The target was the bacterial ATP-dependent sacrificial sulfur transferase LarE.

Target sequence: MGRVAVAFSGGTDSTLLLRLARDWLGAEHVLALTAVSPSQPAVERAEAEAMARRIGVRHLLIETPELADADYAANPPERCYICKRIILEHLIRRAKNEGFRDVVDGSNADDLSDYRPGLKAAAERAVRAPLAEAGLTKADIRALAAALGLSIHEKPASPCLSSRVPYGEAVTPEKLARIDAAETFLRSLGFRECRVRHHADLARIEVPAGEVARLAAPELRTRVDAHLRELGFRYVALDLRGFRSGSLNEVLLGTGLTGR

Starting nanobody (VHH), numbered sequentially along the chain: EVQLVESGGGLVQPGGSLRLSCAASGYTSGIIYVGWYRQAPGKGREFVAAIVLSRITAYADSVKGRFTISRDNSKNTVYLQMNSLRAEDTAVYYCAALVAVGTIEAYWGQGTQVTVSS

The predicted pose of the binder on its target:
Amino acid sequence: MGRVAVAFSGGTDSTLLLRLARDWLGAEHVLALTAVSPSQPAVERAEAEAMARRIGVRHLLIETPELADADYAANPPERCYICKRIILEHLIRRAKNEGFRDVVDGSNADDLSDYRPGLKAAAERAVRAPLAEAGLTKADIRALAAALGLSIHEKPASPCLSSRVPYGEAVTPEKLARIDAAETFLRSLGFRECRVRHHADLARIEVPAGEVARLAAPELRTRVDAHLRELGFRYVALDLRGFRSGSLNEVLLGTGLTGR
Amino acid sequence: EVQLVESGGGLVQPGGSLRLSCAASGYTSGIIYVGWYRQAPGKGREFVAAIVLSRITAYADSVKGRFTISRDNSKNTVYLQMNSLRAEDTAVYYCAALVAVGTIEAYWGQGTQVTVSS
Repeated sequence: MGRVAVAFSGGTDSTLLLRLARDWLGAEHVLALTAVSPSQPAVERAEAEAMARRIGVRHLLIETPELADADYAANPPERCYICKRIILEHLIRRAKNEGFRDVVDGSNADDLSDYRPGLKAAAERAVRAPLAEAGLTKADIRALAAALGLSIHEKPASPCLSSRVPYGEAVTPEKLARIDAAETFLRSLGFRECRVRHHADLARIEVPAGEVARLAAPELRTRVDAHLRELGFRYVALDLRGFRSGSLNEVLLGTGLTGR
Repeated sequence: EVQLVESGGGLVQPGGSLRLSCAASGYTSGIIYVGWYRQAPGKGREFVAAIVLSRITAYADSVKGRFTISRDNSKNTVYLQMNSLRAEDTAVYYCAALVAVGTIEAYWGQGTQVTVSS
């Protein structure tokens, strides 16, 4: 009889994997492990806890120390590899202490076709990605989740808060808390998809292109400026292009760093 | 050791039918998911149909209403019944399974060719 620990983020991929594991192995043979640190938005932690409760498996929150790692904090282009390595080491250790030999994660087949430093870290530690190994794309996973009656809304990918800091600018708990607070405030104003990019003392706000004009309206822009300044930003800017996936990697492509 | 073997491919005229089989061996009852995928020359592999927990099915939009996936538990075999075949269904068809044998692992078959031409 198999036992498995699932690296569980609360996203669609890991939720499908957790549900399949629970349904097939039984709840008592499945452990959900969620890494927590300042790089995780507070709302995503709460969503992960709620989902694990609904699925009905044991769930542990594991504090991970990636922000104390000097190489991580320097925010190099390989930051995601460093992050995943540290996280997986802690999840694997905790799984072993709980009597679980194997850890799996919810990476999908689309992740295999992209440059994904985290996949390298997982492979080096023999953490399997069963969904990716079976060829399931993001779209396939969403379709299967719907067929299983999982009420996960189609949610855009939500990279960790460290992605809001440009490579080469140090990542600190204080910056991450500031970013999280700023994004939480924007969500409270109805901007459900947003990113606050941290450029030293400048906040560069990204919202979907269709929302740019609404945010810039006099009443909202004044409130947003005042609140983000209170959080510690000196300048607040609105990105006229709007939200686009992969903005950070656009800088790297321009320098040739992601080309290989 | 889990092994998957596809069969049932071949040459068929447009509008015709084929039934593909994916026979699994080396497991006792640990198969969670079986999916069919296809890859046409020069294209990426794409999802076709899946059966989950031996009863819940999902289909790509391009094959809904024409293809039916089913499982015969007594033979550890998953079938893909393909009706109303079209030229664009021409591809190598692969089955993949997620199997719980200590952990959750994926296994792939070697593929079977389906050619639809007049």

All structures and binding effects here were model predictions, and experiments might show something different.

## Variant 1: T103S

Binder T103, in CDR3, rested against D102 on a strand of the target. Following T103S, the target was predicted to be bound less well than by the parent sequence, which was kept. The variant could not be placed on the target with confidence. Serine retains the hydroxyl of threonine but lacks its methyl group, so that small piece of bulk may have helped seat the loop.

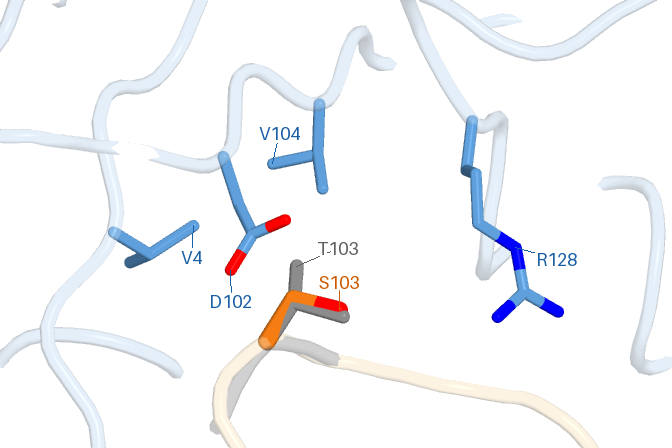
T103S near target V4, D102, V104 and R128, with the old side chain in gray, the new one in orange and target residues in blue. Here and below, any dashes link polar atoms that lie close in one sampled model; the text goes by what most predictions agree on, which may be fewer bonds.

## Variant 2: I32K

In CDR1, binder I32 lay against L20 and W24 on a target helix. Of the parent sequence and the I32K variant, the parent was the better predicted binder by far. No reliable binding position emerged for the variant. Leucine and tryptophan offer a greasy surface, and lysine probably brought a charge that would be costly to bury there.

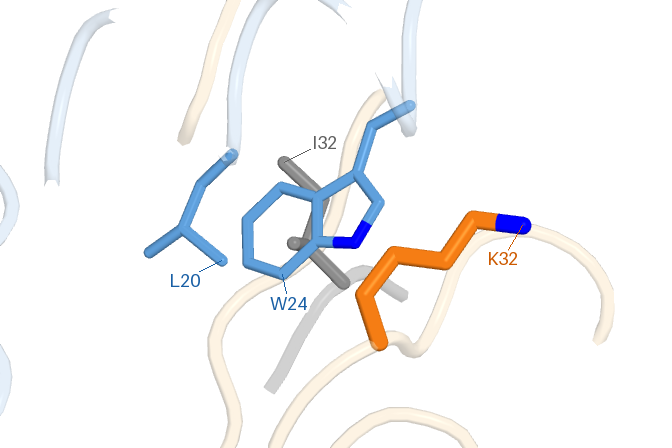
I32K beside target L20 and W24.

## Variant 3: I31T

The neighboring binder residue, I31, only grazed target W24. The modelled interaction between the target and the I31T variant suffered, and the replacement was dropped. The arrangement of the complex became uncertain. So faint a contact explains little, though the smaller, more polar threonine may have supported the shape of CDR1 less well.

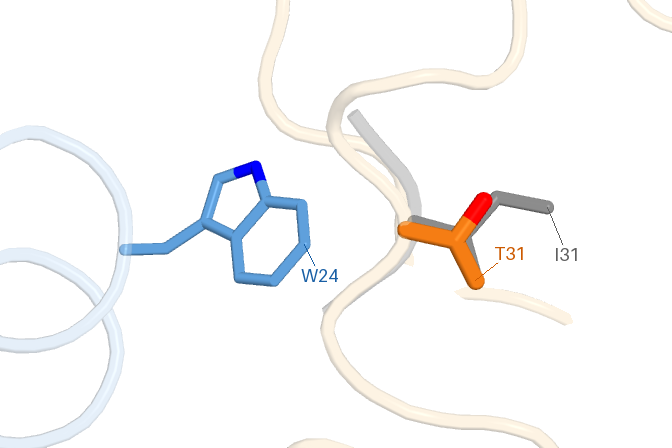
I31T next to target W24.

## Variant 4: S29F/L98E

Binder S29 in CDR1 brushed target W24, while binder L98 in CDR3 sat against target P130 and A134. Predicted binding under S29F/L98E was severely impaired, so neither replacement was kept. The variant had no dependable placement. A carboxylate against nonpolar proline and alanine was a plausible cause, but the bulky phenylalanine arrived with it and their effects could not be separated.

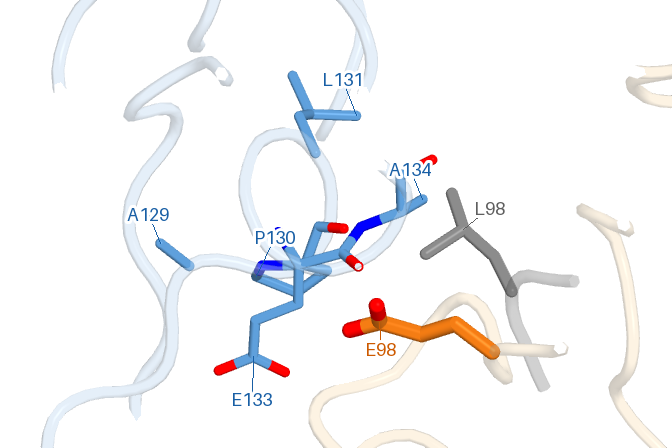
L98E among target A129, P130, L131, E133 and A134.

## Variant 5: Y33P

The ring of binder Y33, in CDR1, leaned on target L136 in a loop and L144 in a helix. Following Y33P, the nanobody was expected to bind much more weakly, and the parent sequence stayed. Where the variant would sit was unclear. Proline removes the broad aromatic face that suited these leucines and also restricts the backbone, and either change could have been responsible.

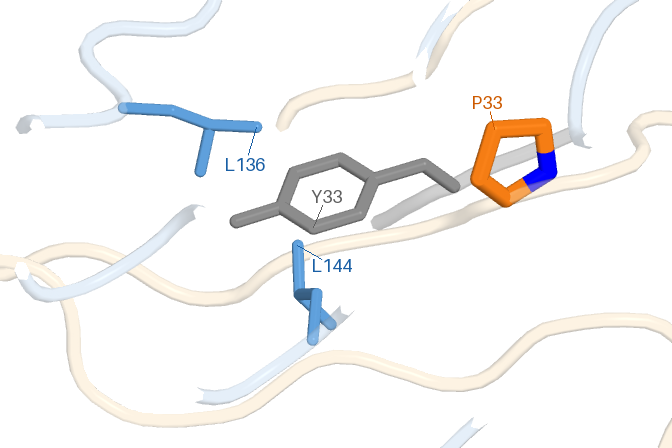
Y33P near target L136 and L144.

## Variant 6: G30P

Binder G30, also in CDR1, made a hydrogen bond to target W24 through its backbone. With G30P, the target was predicted to be bound less well than by the parent sequence, and glycine was retained. No trustworthy complex was obtained. Proline cannot adopt many of the backbone angles open to glycine, so it may have bent the loop away from W24.

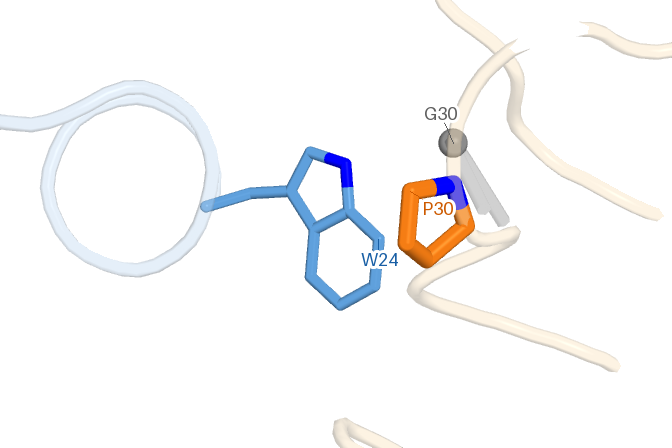
G30P near target W24, with the variant laid onto the earlier design's pose.

## Variant 7: A106P

Binder A106, in CDR3, nestled against the helical target residues E133 and A134. Between the parent sequence and the A106P variant, the predictions strongly favored the parent. The variant found no convincing position on the target. Proline adds a ring and removes the backbone NH, which probably suited neither the close fit nor hydrogen bonding along this stretch.

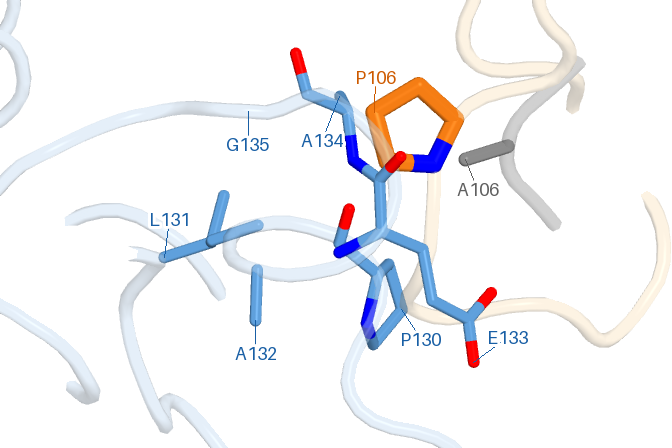
A106P beside target P130 through G135, with the variant laid onto the earlier design's pose.

## Variant 8: I56F

In CDR2, binder I56 touched A147 and L148 on a target helix. The computed interaction with the target suffered in the I56F variant, which was set aside. Its placement was uncertain. Phenylalanine is hydrophobic like isoleucine, so the likelier problem was the size or shape of its rigid ring.

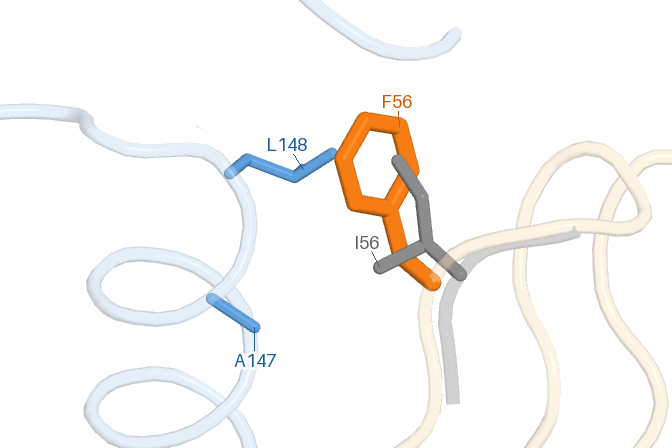
I56F beside target A147 and L148.

## Variant 9: I56V

Binder I56, against target A147 and L148, was next replaced with valine. Predicted binding under I56V was improved, and this variant became the parent sequence. V56 reached the same target residues while being one carbon smaller. Together with the phenylalanine result, this suggested a spot that accommodates a compact nonpolar side chain best.

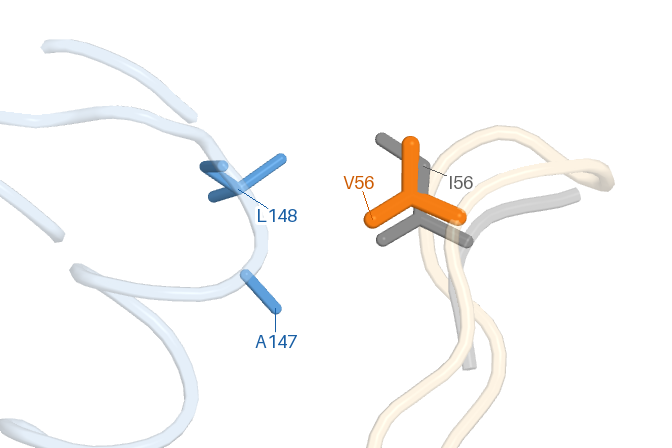
I56V beside target A147 and L148.

## Variant 10: Y27F/G102Q

Binder Y27 in CDR1 had no consistent contact with the target, and binder G102 in CDR3 skimmed target G2, R3, R101 and D102. Following Y27F/G102Q, the nanobody was predicted to bind more weakly, and both replacements were discarded.

F27 likewise made no lasting contact, and Q102 skimmed the same residues as glycine had. Elsewhere, binder I32 lost touch with target L20, and binder E105 with target R128. The loops may have shifted, but neither replacement could be singled out as the cause.

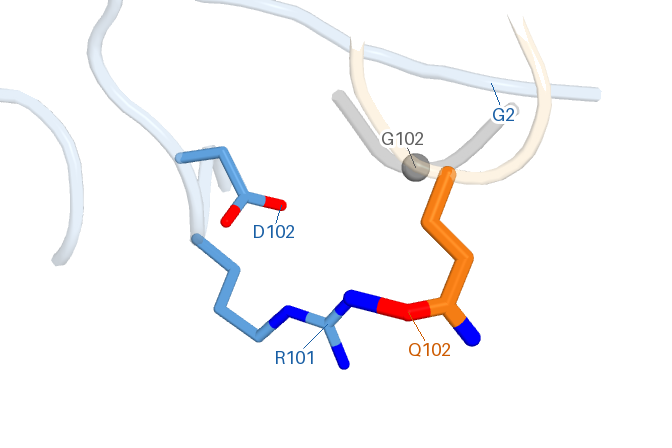
G102Q near target G2, R101 and D102.

## Variant 11: Y33E/E105K

Binder Y33 covered target L136 and L144, and binder E105 in CDR3 lay along R128 in a target loop. Following Y33E/E105K, the target was expected to be bound far less well than by the parent sequence, which remained in place. The complex could not be modelled reliably. Putting a charge against the leucines in place of an aromatic ring was a likely liability, consistent with Y33P, although the charge reversal at 105 may also have contributed.

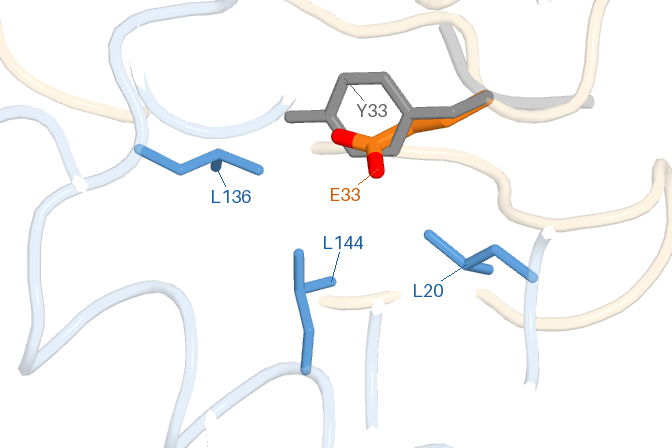
Y33E near target L20, L136 and L144, with the variant laid onto the earlier design's pose.

## Variant 12: V101L

Binder V101, in CDR3, made no persistent contact with the target. Of the parent sequence and the V101L variant, the better predicted binder was the parent, so valine stayed. L101 did not settle against the target either, and the contacts left the result unexplained.

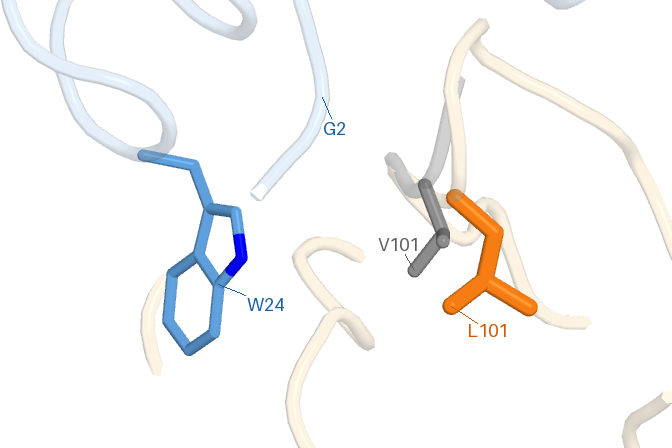
V101L with target G2 and W24.

## Variant 13: V56M/E105Y

Binder V56 met target A147 and L148, while binder E105 adjoined target R128. The modelled interaction between the target and the V56M/E105Y variant suffered heavily, and the pair was not adopted. No binding position could be assigned with confidence. The longer methionine went against the apparent preference for a compact residue at 56, but the tyrosine could equally have caused the decline.

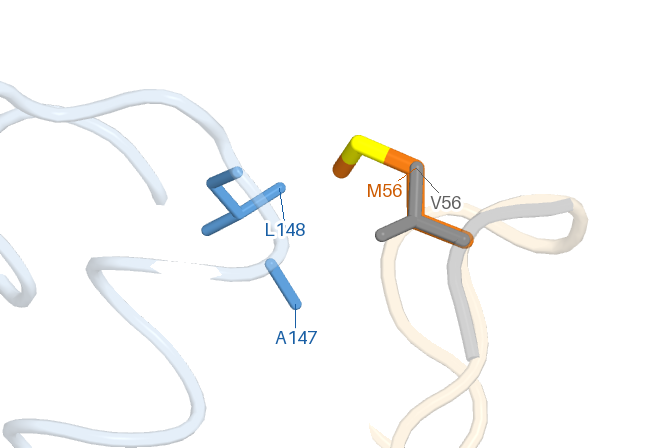
V56M beside target A147 and L148, with the variant laid onto the earlier design's pose.

## Variant 14: S54N/V101L

Neither binder S54 in CDR2 nor binder V101 in CDR3 was in regular contact with the target. Computed binding under S54N/V101L was improved, and both replacements entered the parent sequence, joining I56V.

N54 lightly touched target W24, while L101 still had no stable partner. Binder I32 lost its contact with target L20, and binder I104 its contact with target A21. Since V101L alone had fared worse on the same parent, the gain pointed to S54N, at least in the presence of L101. The faint touch on W24 was too little to establish why.

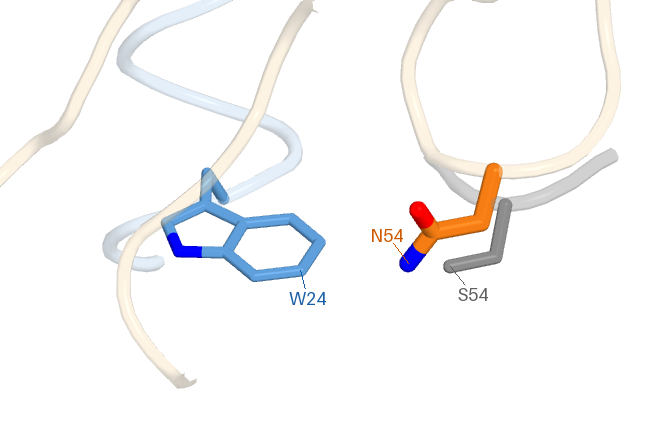
S54N near target W24.

## Variant 15: G102S

Binder G102 now made only glancing contact with target G2, R3 and D102. Following G102S, the nanobody was predicted to bind about as strongly as before, and the parent sequence was left unchanged.

S102 brushed target R3, V4, R101 and D102. Binder I104 picked up target V4, while binder T103 parted from target D102. There seemed to be room for a small side chain, with the gained and lost contacts perhaps cancelling out.

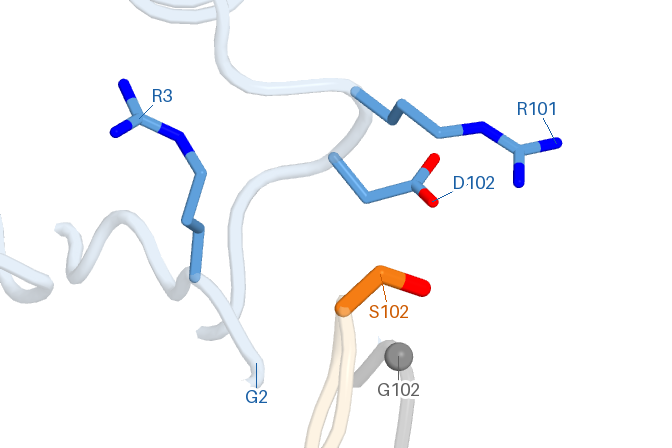
G102S near target G2, R3, R101 and D102.

## Variant 16: E105R

Binder E105, which lay against target R128, was replaced with arginine. Following E105R, the target was predicted to be bound better than by the parent sequence, and the replacement was carried forward.

R105 also lay against R128, bringing like charges close together. Binder Y37 in the framework gained contact with target L136, and binder I104 regained target A21. Simple charge pairing would have favored glutamate. Arginines can, however, stack their flat guanidinium groups, and such an arrangement or a better seating of the whole interface may have outweighed the repulsion.

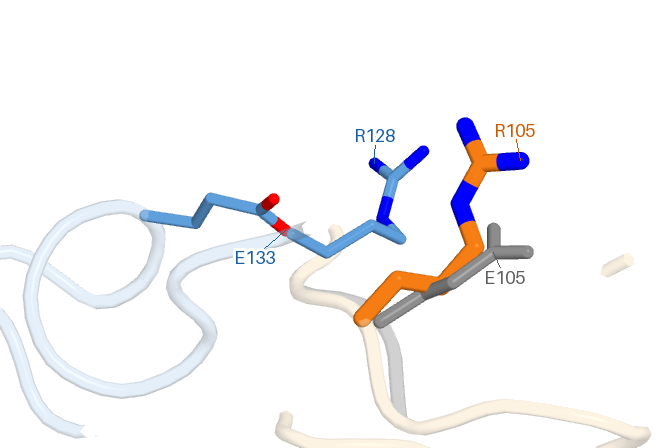
E105R with target R128 and E133.

## Variant 17: R105Y

Binder R105, alongside the like-charged target R128, was exchanged for tyrosine. Of the parent sequence and the R105Y variant, the parent was by far the better predicted binder and was kept.

Y105 still touched R128, but binder Y33 lost target L144, binder Y37 lost target L136, and binder T103 lost target R128. Removing the like charge was therefore no help. The rigid ring may have displaced the nanobody where a flexible side chain could adapt, which would also fit the result for V56M/E105Y.

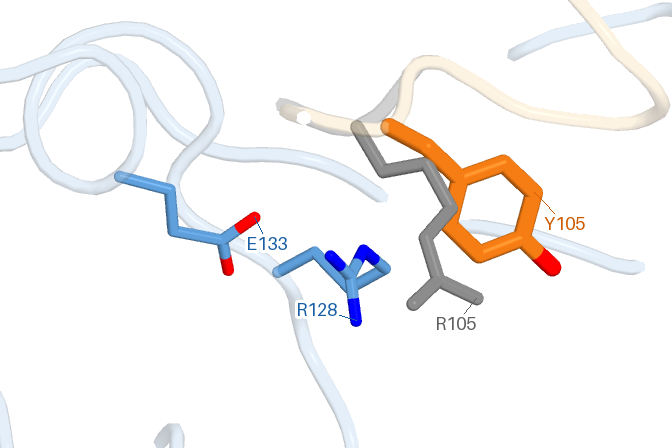
R105Y with target R128 and E133.

## The final design

The best design overall carried S54N/I56V/V101L/E105R. It was predicted to bind far better than the starting nanobody, and its interface was modelled with confidence.

Final sequence: EVQLVESGGGLVQPGGSLRLSCAASGYTSGIIYVGWYRQAPGKGREFVAAIVLNRVTAYADSVKGRFTISRDNSKNTVYLQMNSLRAEDTAVYYCAALVALGTIRAYWGQGTQVTVSS

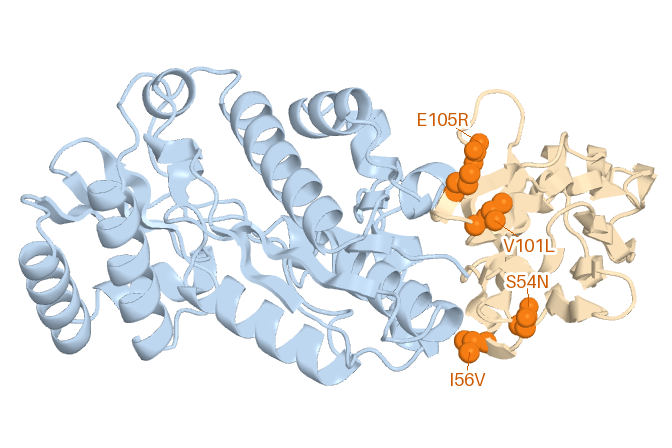
The whole final complex, with the target in pale blue, the binder in pale orange and the side chains that differ from the start as orange spheres.

## What the predictions favored

The predictions favored hydrophobic side chains over the target's nonpolar patches. Binder I32 and L53 covered target W24, with L53 also reaching L20 and D23. Binder Y33 lay on target L136 and L144, binder L98 on target P130 and A134, and binder I104 on target A21 and P130. Against target A147 and L148, a compact valine did best at binder position 56.

The framework took part too, although it was never varied. Binder Y37 and W108 hydrogen-bonded to the backbone of target A134 and E133, respectively, and binder F47 met target L136 and D140.

In CDR3, the predictions preferred threonine to serine at 103, against target D102 and R128. They preferred alanine to proline at 106, where the final backbone hydrogen-bonded to target E133. At 105, arginine beat both glutamate and tyrosine despite facing target R128, so charge alone was a poor guide. Position 102 accepted glycine or serine, and asparagine at 54 in CDR2 helped alongside L101.

The changes to avoid, by these predictions, were proline at binder positions 30, 33 and 106, lysine at 32, threonine at 31, and aromatic rings at 56 and 105. Glutamate at 33 or 98 and methionine at 56 also looked unfavorable, although each was tried only together with another replacement.